# Designing a minibinder for a Streptomyces pyridoxamine 5'-phosphate oxidase domain protein

The target is a putative pyridoxamine 5'-phosphate oxidase domain-containing protein from an unclassified Streptomyces, possibly a single domain of it.

Target sequence: MAIPGFDIAGFLAERGRPASVAAVTRGGRPALATMWYAFWEEKFWFHTTSRKPIESPFLVAAGQGGDISVMVASFAPPDDVRQLRATGPAQLEPADIGRVRSLYLRYVDGWSELWEQQASSPDYRLWSMTPERGMAVAYPELRGAAEYRWSQLEDIRDFMSVSG

Starting binder, 63 residues: MSELQKEIKKAYELFVKVLKKLLKKSKKNGDSPEETERKVRKLIKDYRDMVFQAYMQRDDSDD

The predicted pose of the binder on its target:
Amino acid sequence: MAIPGFDIAGFLAERGRPASVAAVTRGGRPALATMWYAFWEEKFWFHTTSRKPIESPFLVAAGQGGDISVMVASFAPPDDVRQLRATGPAQLEPADIGRVRSLYLRYVDGWSELWEQQASSPDYRLWSMTPERGMAVAYPELRGAAEYRWSQLEDIRDFMSVSG
Amino acid sequence: MSELQKEIKKAYELFVKVLKKLLKKSKKNGDSPEETERKVRKLIKDYRDMVFQAYMQRDDSDD
Repeated sequence: MAIPGFDIAGFLAERGRPASVAAVTRGGRPALATMWYAFWEEKFWFHTTSRKPIESPFLVAAGQGGDISVMVASFAPPDDVRQLRATGPAQLEPADIGRVRSLYLRYVDGWSELWEQQASSPDYRLWSMTPERGMAVAYPELRGAAEYRWSQLEDIRDFMSVSG
Repeated sequence: MSELQKEIKKAYELFVKVLKKLLKKSKKNGDSPEETERKVRKLIKDYRDMVFQAYMQRDDSDD
């Protein structure tokens, strides 16, 4: 009997799991943060404050097309040990309050004026990362893991069509 | 004042603004005390989630 595959699309669709996100600062140093995300249109989507005087290294990268790394992981052995890591160029996205609302609703219960104000604030920017390369792995019972790797964006579609 | 402290202060100011609007609207709607309390509790939870989101996004490498 074949070992069941890792349902990558299902994993990324699960609500309430934030991403770890990494960028390189203007000074060439690593930056790491935790963010709410959504995976749509073969991209990781984020909504981040652009408050001054210190610019977000993630928004700097998005403005320059720089690489961002993303990791989404669960760790509840033995039953739930899953991880996806991806890297690729980031880009600023046009303002889209409906998309921001959908992103926030992956984490919060119901919409309110407080979220409406943040979602429509000019101090926040919608941006995304195209996962040109990465890996995803699941370790059911910490053995016999399903592992997928890609080095081309189009290859991710093969993984996203696999049901687990 | 750190960037995190500034962001939390702005979130608080927004919370107070929205709370005042909520209370005015609740009175205009004739909400029961229980209904008003439910709406306020939801707003407080949203405020806490917003503060937590700001904390999670913190990146100390650019200080």

The binder has two helices and a loop at its tail. Both helices meet the target helix carrying L114 and W115. Helix 1 also reaches target K52, P53 and Y124, while the end of helix 2 and the tail follow the target from P30 to W36, a stretch that is mostly strand.

All structures and binding outcomes here are computed rather than measured. Each mutant carries swaps in the binder and is compared with the baseline, the best design so far.

## The rim of the helical contact

Problem: What happens with E3A/K42R/K45R/Y47H, spread over both helices?

Solution: It scores level with the baseline and is not kept. R45 gains a salt bridge to target D109, but A3 leaves target K52 and P53, and R42 loses lysine's hydrogen bonding to the target backbone at D109 and G110. Gains and losses may cancel.

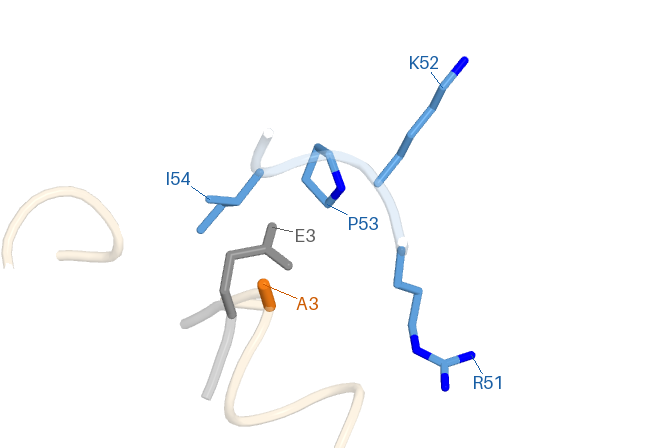
E3A beside target R51 to I54, with the old side chain gray, the new one orange and target residues blue. Here and below, any dashes link polar atoms that lie close in one sampled model; the discussion ignores those that don't recur across predictions.

Problem: How does K21H, in helix 1, fare?

Solution: The mutant scores about the same, and K21 stays. Histidine gives up the salt bridge to target E113 while binder D63 gains contact with target T25, so that bridge seems dispensable.

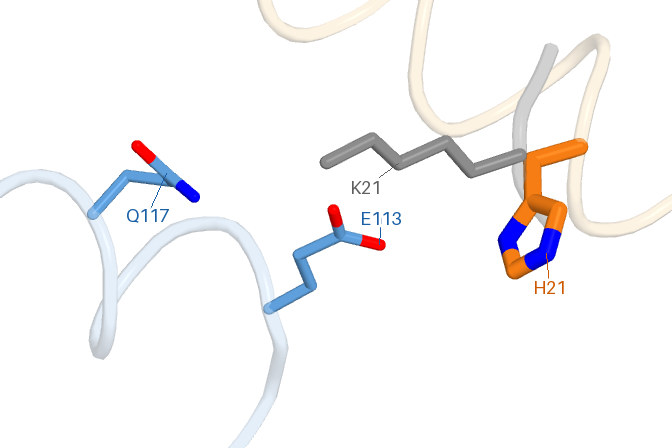
K21H near target E113 and Q117.

Problem: What comes of K42Q/K45L, which removes two positive charges from helix 2?

Solution: It scores above the baseline and replaces it. Q42 rests against target G110 instead of bonding to the backbone, and L45 has no lasting contact. Binder D46 gains a hydrogen bond to the backbone of target S112, Y47 meets target L114, and D49 meets target V108. A better seated helix 2 may outweigh the lost links from E7 to target Y124 and K21 to target E113.

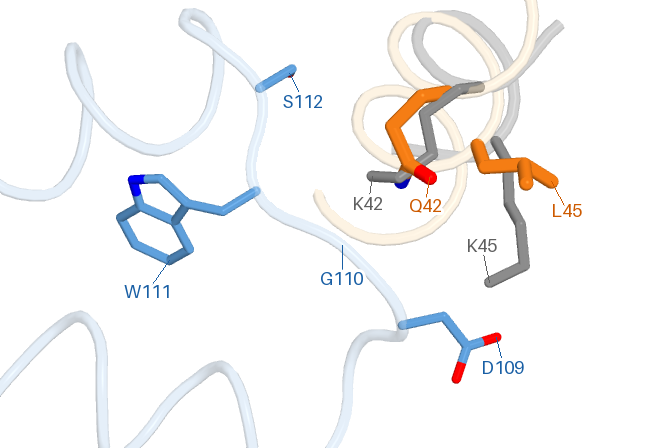
K42Q/K45L beside target D109 to S112.

## Helix 2 and its neighbours

Problem: Suppose helix 2 and the tail take the hydrophobic swaps D49L/M50F/D59F. What follows?

Solution: The mutant scores far below the baseline and has no reliable predicted placement. Previously D49 lay against target V108 and W115, M50 against target L114, W115 and Q118, and D59 paired with target R51. Crowding or the lost charge pair could be responsible.

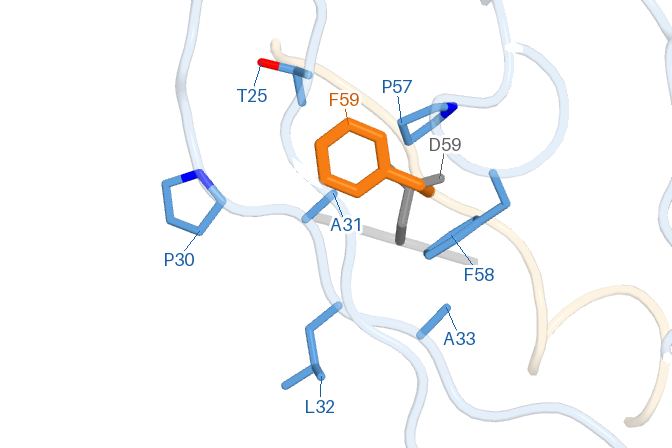
D59F near target P30 to A33, P57 and F58.

Problem: What do four aromatic swaps, K10Y/L43F/D46F/M50F, do?

Solution: They score far below the baseline, with no dependable binding mode. Binder L43, D46 and M50 all touched target L114, and D46 hydrogen-bonded to target S112 and W115. Phenylalanine cannot make those side-chain bonds, and the rings may overfill the space.

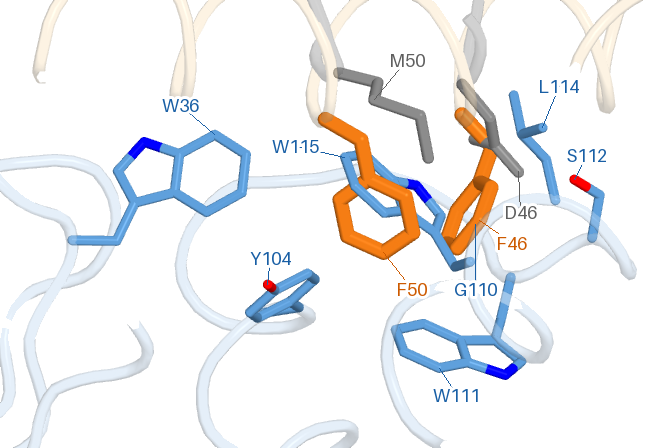
D46F/M50F laid onto the earlier design's pose, near target S112, L114 and W115.

Problem: How does Y47V alone compare?

Solution: It scores far below the baseline, and its placement becomes uncertain. Tyrosine lay against target L114. Valine is shorter and, being β-branched, less suited to a helix, so both reach and helix stability may suffer.

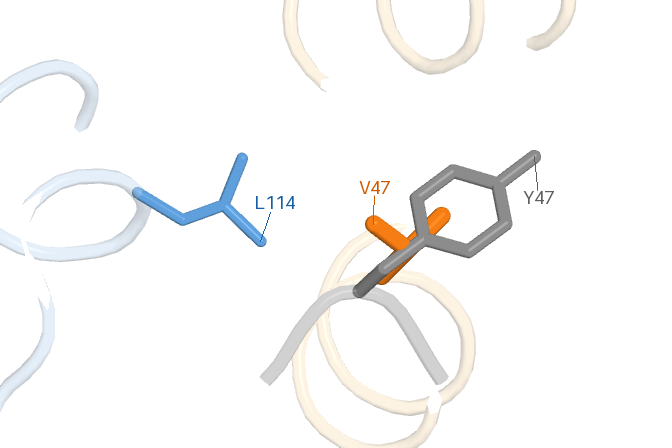
Y47V beside target L114.

Problem: Where does L14Y/D46S/Y47Q/Q57Y land?

Solution: This one scores below the baseline. Y14 keeps leucine's partners, but S46 loses target L114 and the bond to the target S112 backbone, and Q47 only grazes target L114. Y57 finds the backbone of target W36, while both it and binder M56 lack their former backbone pairing with target T34. The blame cannot be divided.

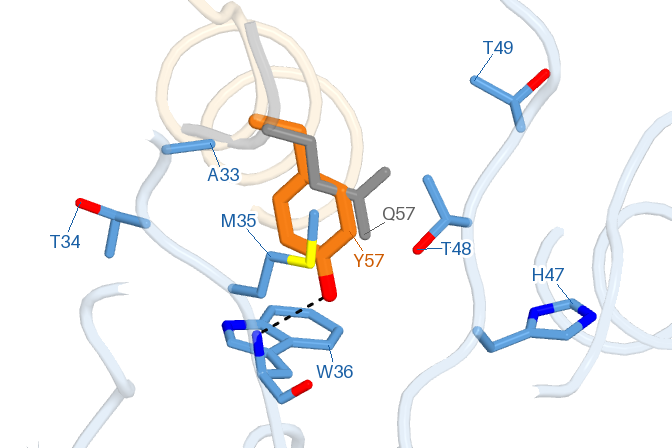
Q57Y among target T34, M35, W36 and H47.

Problem: What about F15L/Y47R/D60N, with a swap in each segment?

Solution: It scores below the baseline. N60 gains backbone bonding with target L32, R47 still meets target L114, and position 15 remains marginal. The cost may lie elsewhere, as binder Q53 stops packing against target Y104 and D59 loses its salt bridge to target R51.

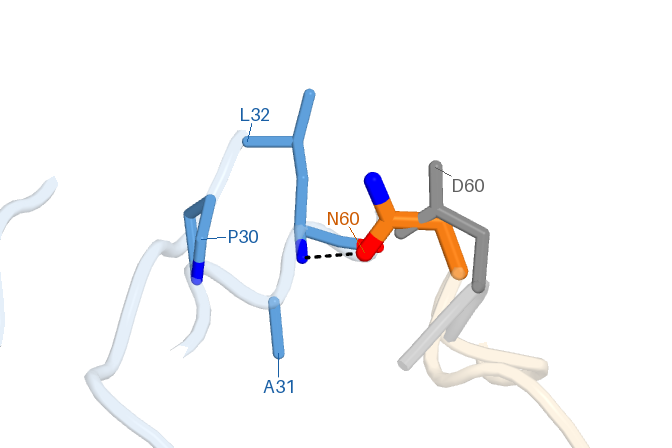
D60N beside target P30, A31 and L32.

Problem: What does Q57D do at the end of helix 2?

Solution: On its own it scores far below the baseline, and no trustworthy complex emerges. Q57 bonded to the target backbone at T34 and H47. Aspartate is shorter, charged and lacks a side-chain hydrogen-bond donor, probably a poor match for backbone carbonyls.

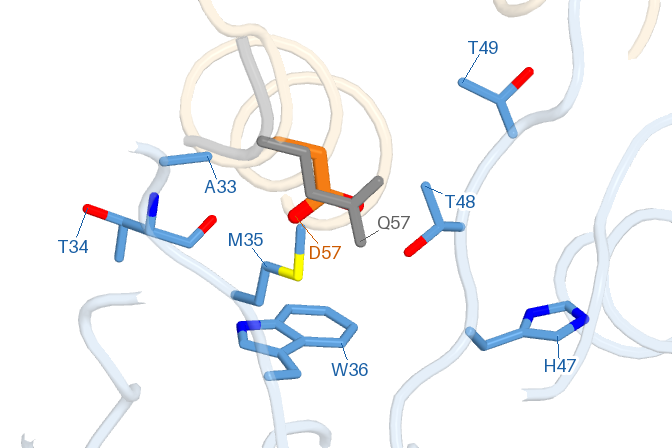
Q57D near target T34 and H47.

Problem: How does E7M/Q42Y/D46K/D63A, which removes three acids, turn out?

Solution: The result scores far below the baseline, without a settled placement. Lysine cannot accept hydrogen bonds from target S112 and W115 as D46 could, and alanine removes the D63 side chain from target T25. Changes facing target T49 and G110, at binder positions 7 and 42, may also contribute.

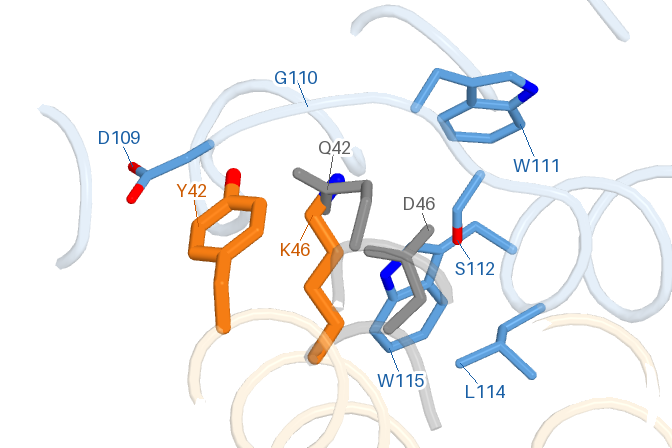
D46K/Q42Y near target G110, S112 and W115.

Problem: What happens when L43F is tried by itself?

Solution: It scores far below the baseline, and the binder cannot be placed with confidence. Leucine fitted against target L114, where a rigid ring is probably too bulky. This swap could be enough to explain the earlier aromatic mutant.

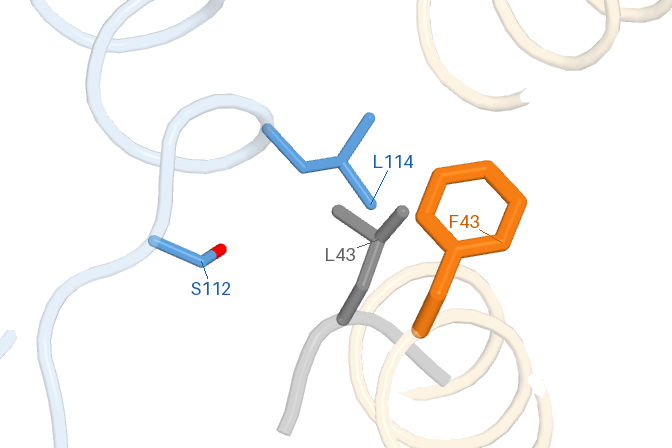
L43F beside target S112 and L114.

## The tail and the flanks of the site

Problem: What follows from D59K/D62E in the tail?

Solution: The pair scores below the baseline. K59 shifts to target I54, losing the salt bridge to target R51, and E62 loses the one to target R29. Binder M56 and Q57 also lose their backbone bonds to target T34, suggesting that the disturbance spreads into helix 2.

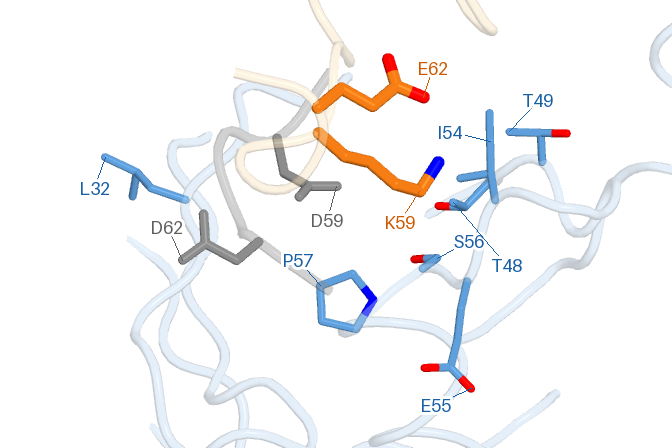
D59K/D62E near target L32 and I54 to P57.

Problem: How does E3N/Q53K, one swap per helix, compare?

Solution: It scores on a par with the baseline, which stays. N3 bonds to the backbone of target I54, and K53 keeps glutamine's partners while adding target W115. These gains may be offset as binder Y47 leaves target L114 and Q57 loses its bond to target H47.

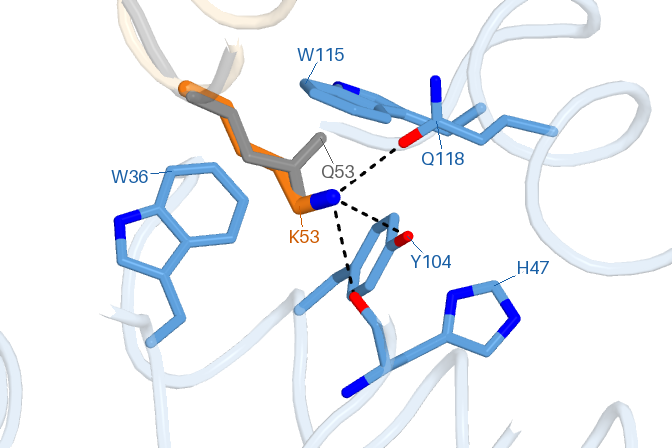
Q53K among target W36, Y104, W115 and Q118.

Problem: And E3N/Q42R/Y55R?

Solution: This mutant scores above the baseline and is carried forward. N3 again bonds to the target I54 backbone, R42 stretches over target G110 and S112, and R55, like the tyrosine, makes no regular contact. Binder E7 gains hydrogen bonds to target T49 and Y124. Since E3N also appeared in a neutral mutant, it cannot take the credit alone.

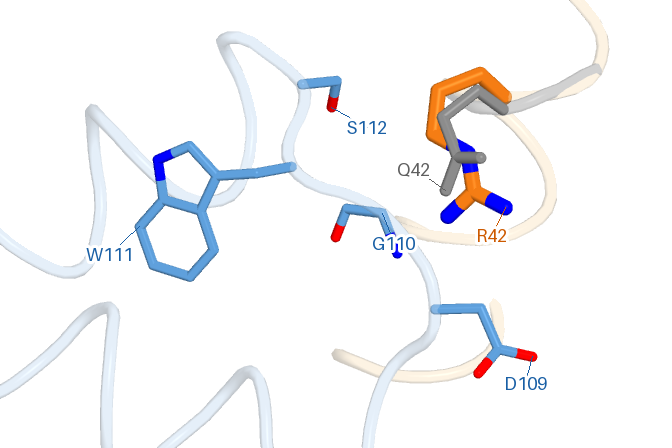
Q42R beside target D109 to S112.

Problem: What does Q57N/R58H/D59T/S61T do where helix 2 becomes the tail?

Solution: It scores above the baseline and takes its place. N57 pairs backbone to backbone with target T34, T59 bonds to the backbone of target L32, and T61 settles against target T25 and A31, which serine only brushed. H58 stays peripheral. A closer fit along the strand is a plausible reason.

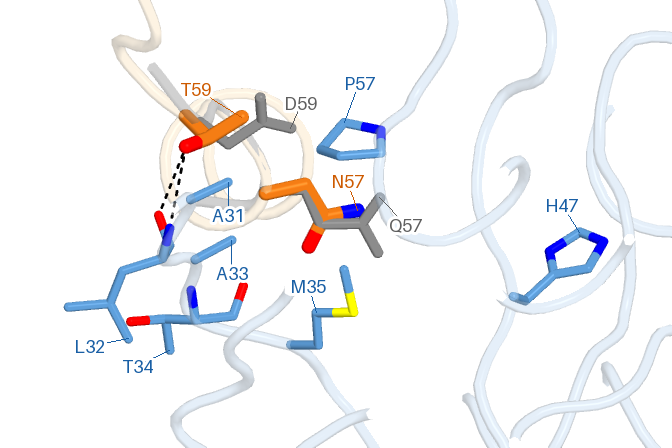
Q57N/D59T along target A31 to M35, with H47 and P57.

Problem: What if three side chains shrink, in R42S/N57S/T61A?

Solution: The mutant scores below the baseline. S57 keeps the backbone bond to target T34, but S42 no longer reaches target G110 and A61 loses target T25. Binder D63 also loses its bonds to target T25 and G27. Both flanks appear to loosen.

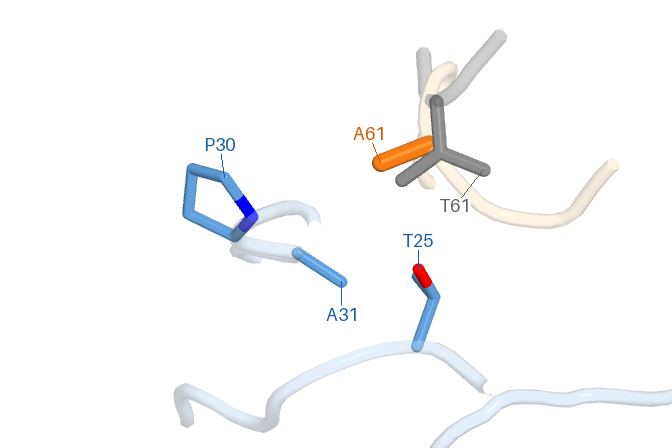
T61A near target T25, P30 and A31.

Problem: What is the effect of A11I in helix 1?

Solution: It scores above the baseline and is kept. The contacts do not really explain why: I11 only skims target Y124, and although binder E7 gains target I54, N57 and T59 lose their bonds to the strand.

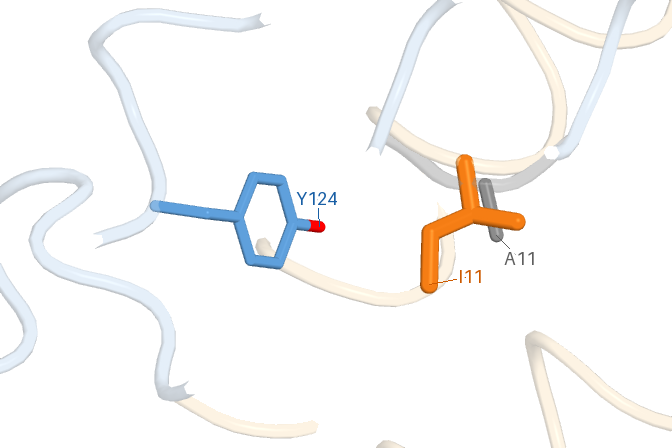
A11I beside target Y124.

Problem: How does helix 2 respond to R42K/D49A?

Solution: The mutant scores far below the baseline. R42 had a salt bridge to target D109 and covered target G110 and S112, whereas lysine only bonds to the D109 backbone. A49 loses target V108, and binder D46 loses target L114 and its bond to the target S112 backbone. Together the swaps seem to unseat helix 2.

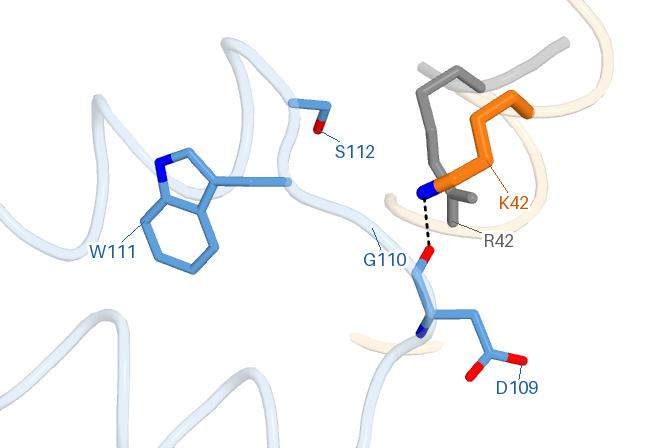
R42K beside target D109 to S112.

Problem: What comes of the conservative swaps F15Y/T61S?

Solution: They score about even with the baseline and are not adopted. Y15 draws back from target L114, and S61 from target T25 and A31, so some slack at these contacts appears tolerable.

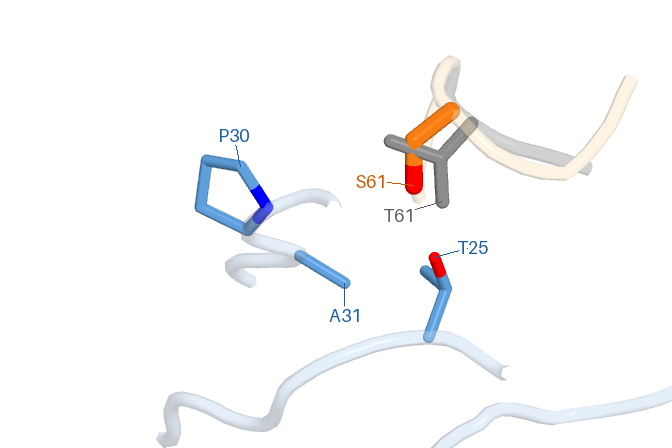
T61S near target T25, P30 and A31.

## The whole interface

The best design carries E3N/A11I/K42R/K45L/Y55R/Q57N/R58H/D59T/S61T. It scores far above the start, and its interface is predicted with confidence.

Final sequence: MSNLQKEIKKIYELFVKVLKKLLKKSKKNGDSPEETERKVRRLILDYRDMVFQARMNHTDTDD

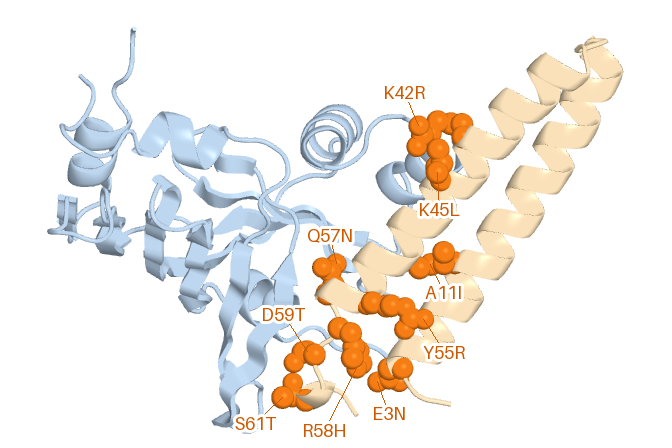
The final complex, with the target pale blue, the binder pale orange and side chains that differ from the start as orange spheres.

The predictions favor a snug hydrophobic patch of binder L14, F15, L43 and M50 around target L114. Beside it they favor polar anchors: D46 bonding to target S112 and W115, and Q53 to target Y104 and Q118, although lysine appears tolerated at 53. D49 against target V108 and W115, and a long arginine at 42 reaching target D109, complete this region.

Along the strand, they favor backbone pairing between binder M56 and target T34, a neutral amide at 57, and threonines at 59 and 61, though these arrived together. On helix 1, they favor isoleucine at 11, with N3 against target I54 and E7 engaging target R51 and Y124.

The clearest swaps to avoid, each tested alone, are L43F, Y47V and Q57D. Every mutant replacing D46, D49 or M50 also has poorer predicted binding, though always in company with other swaps.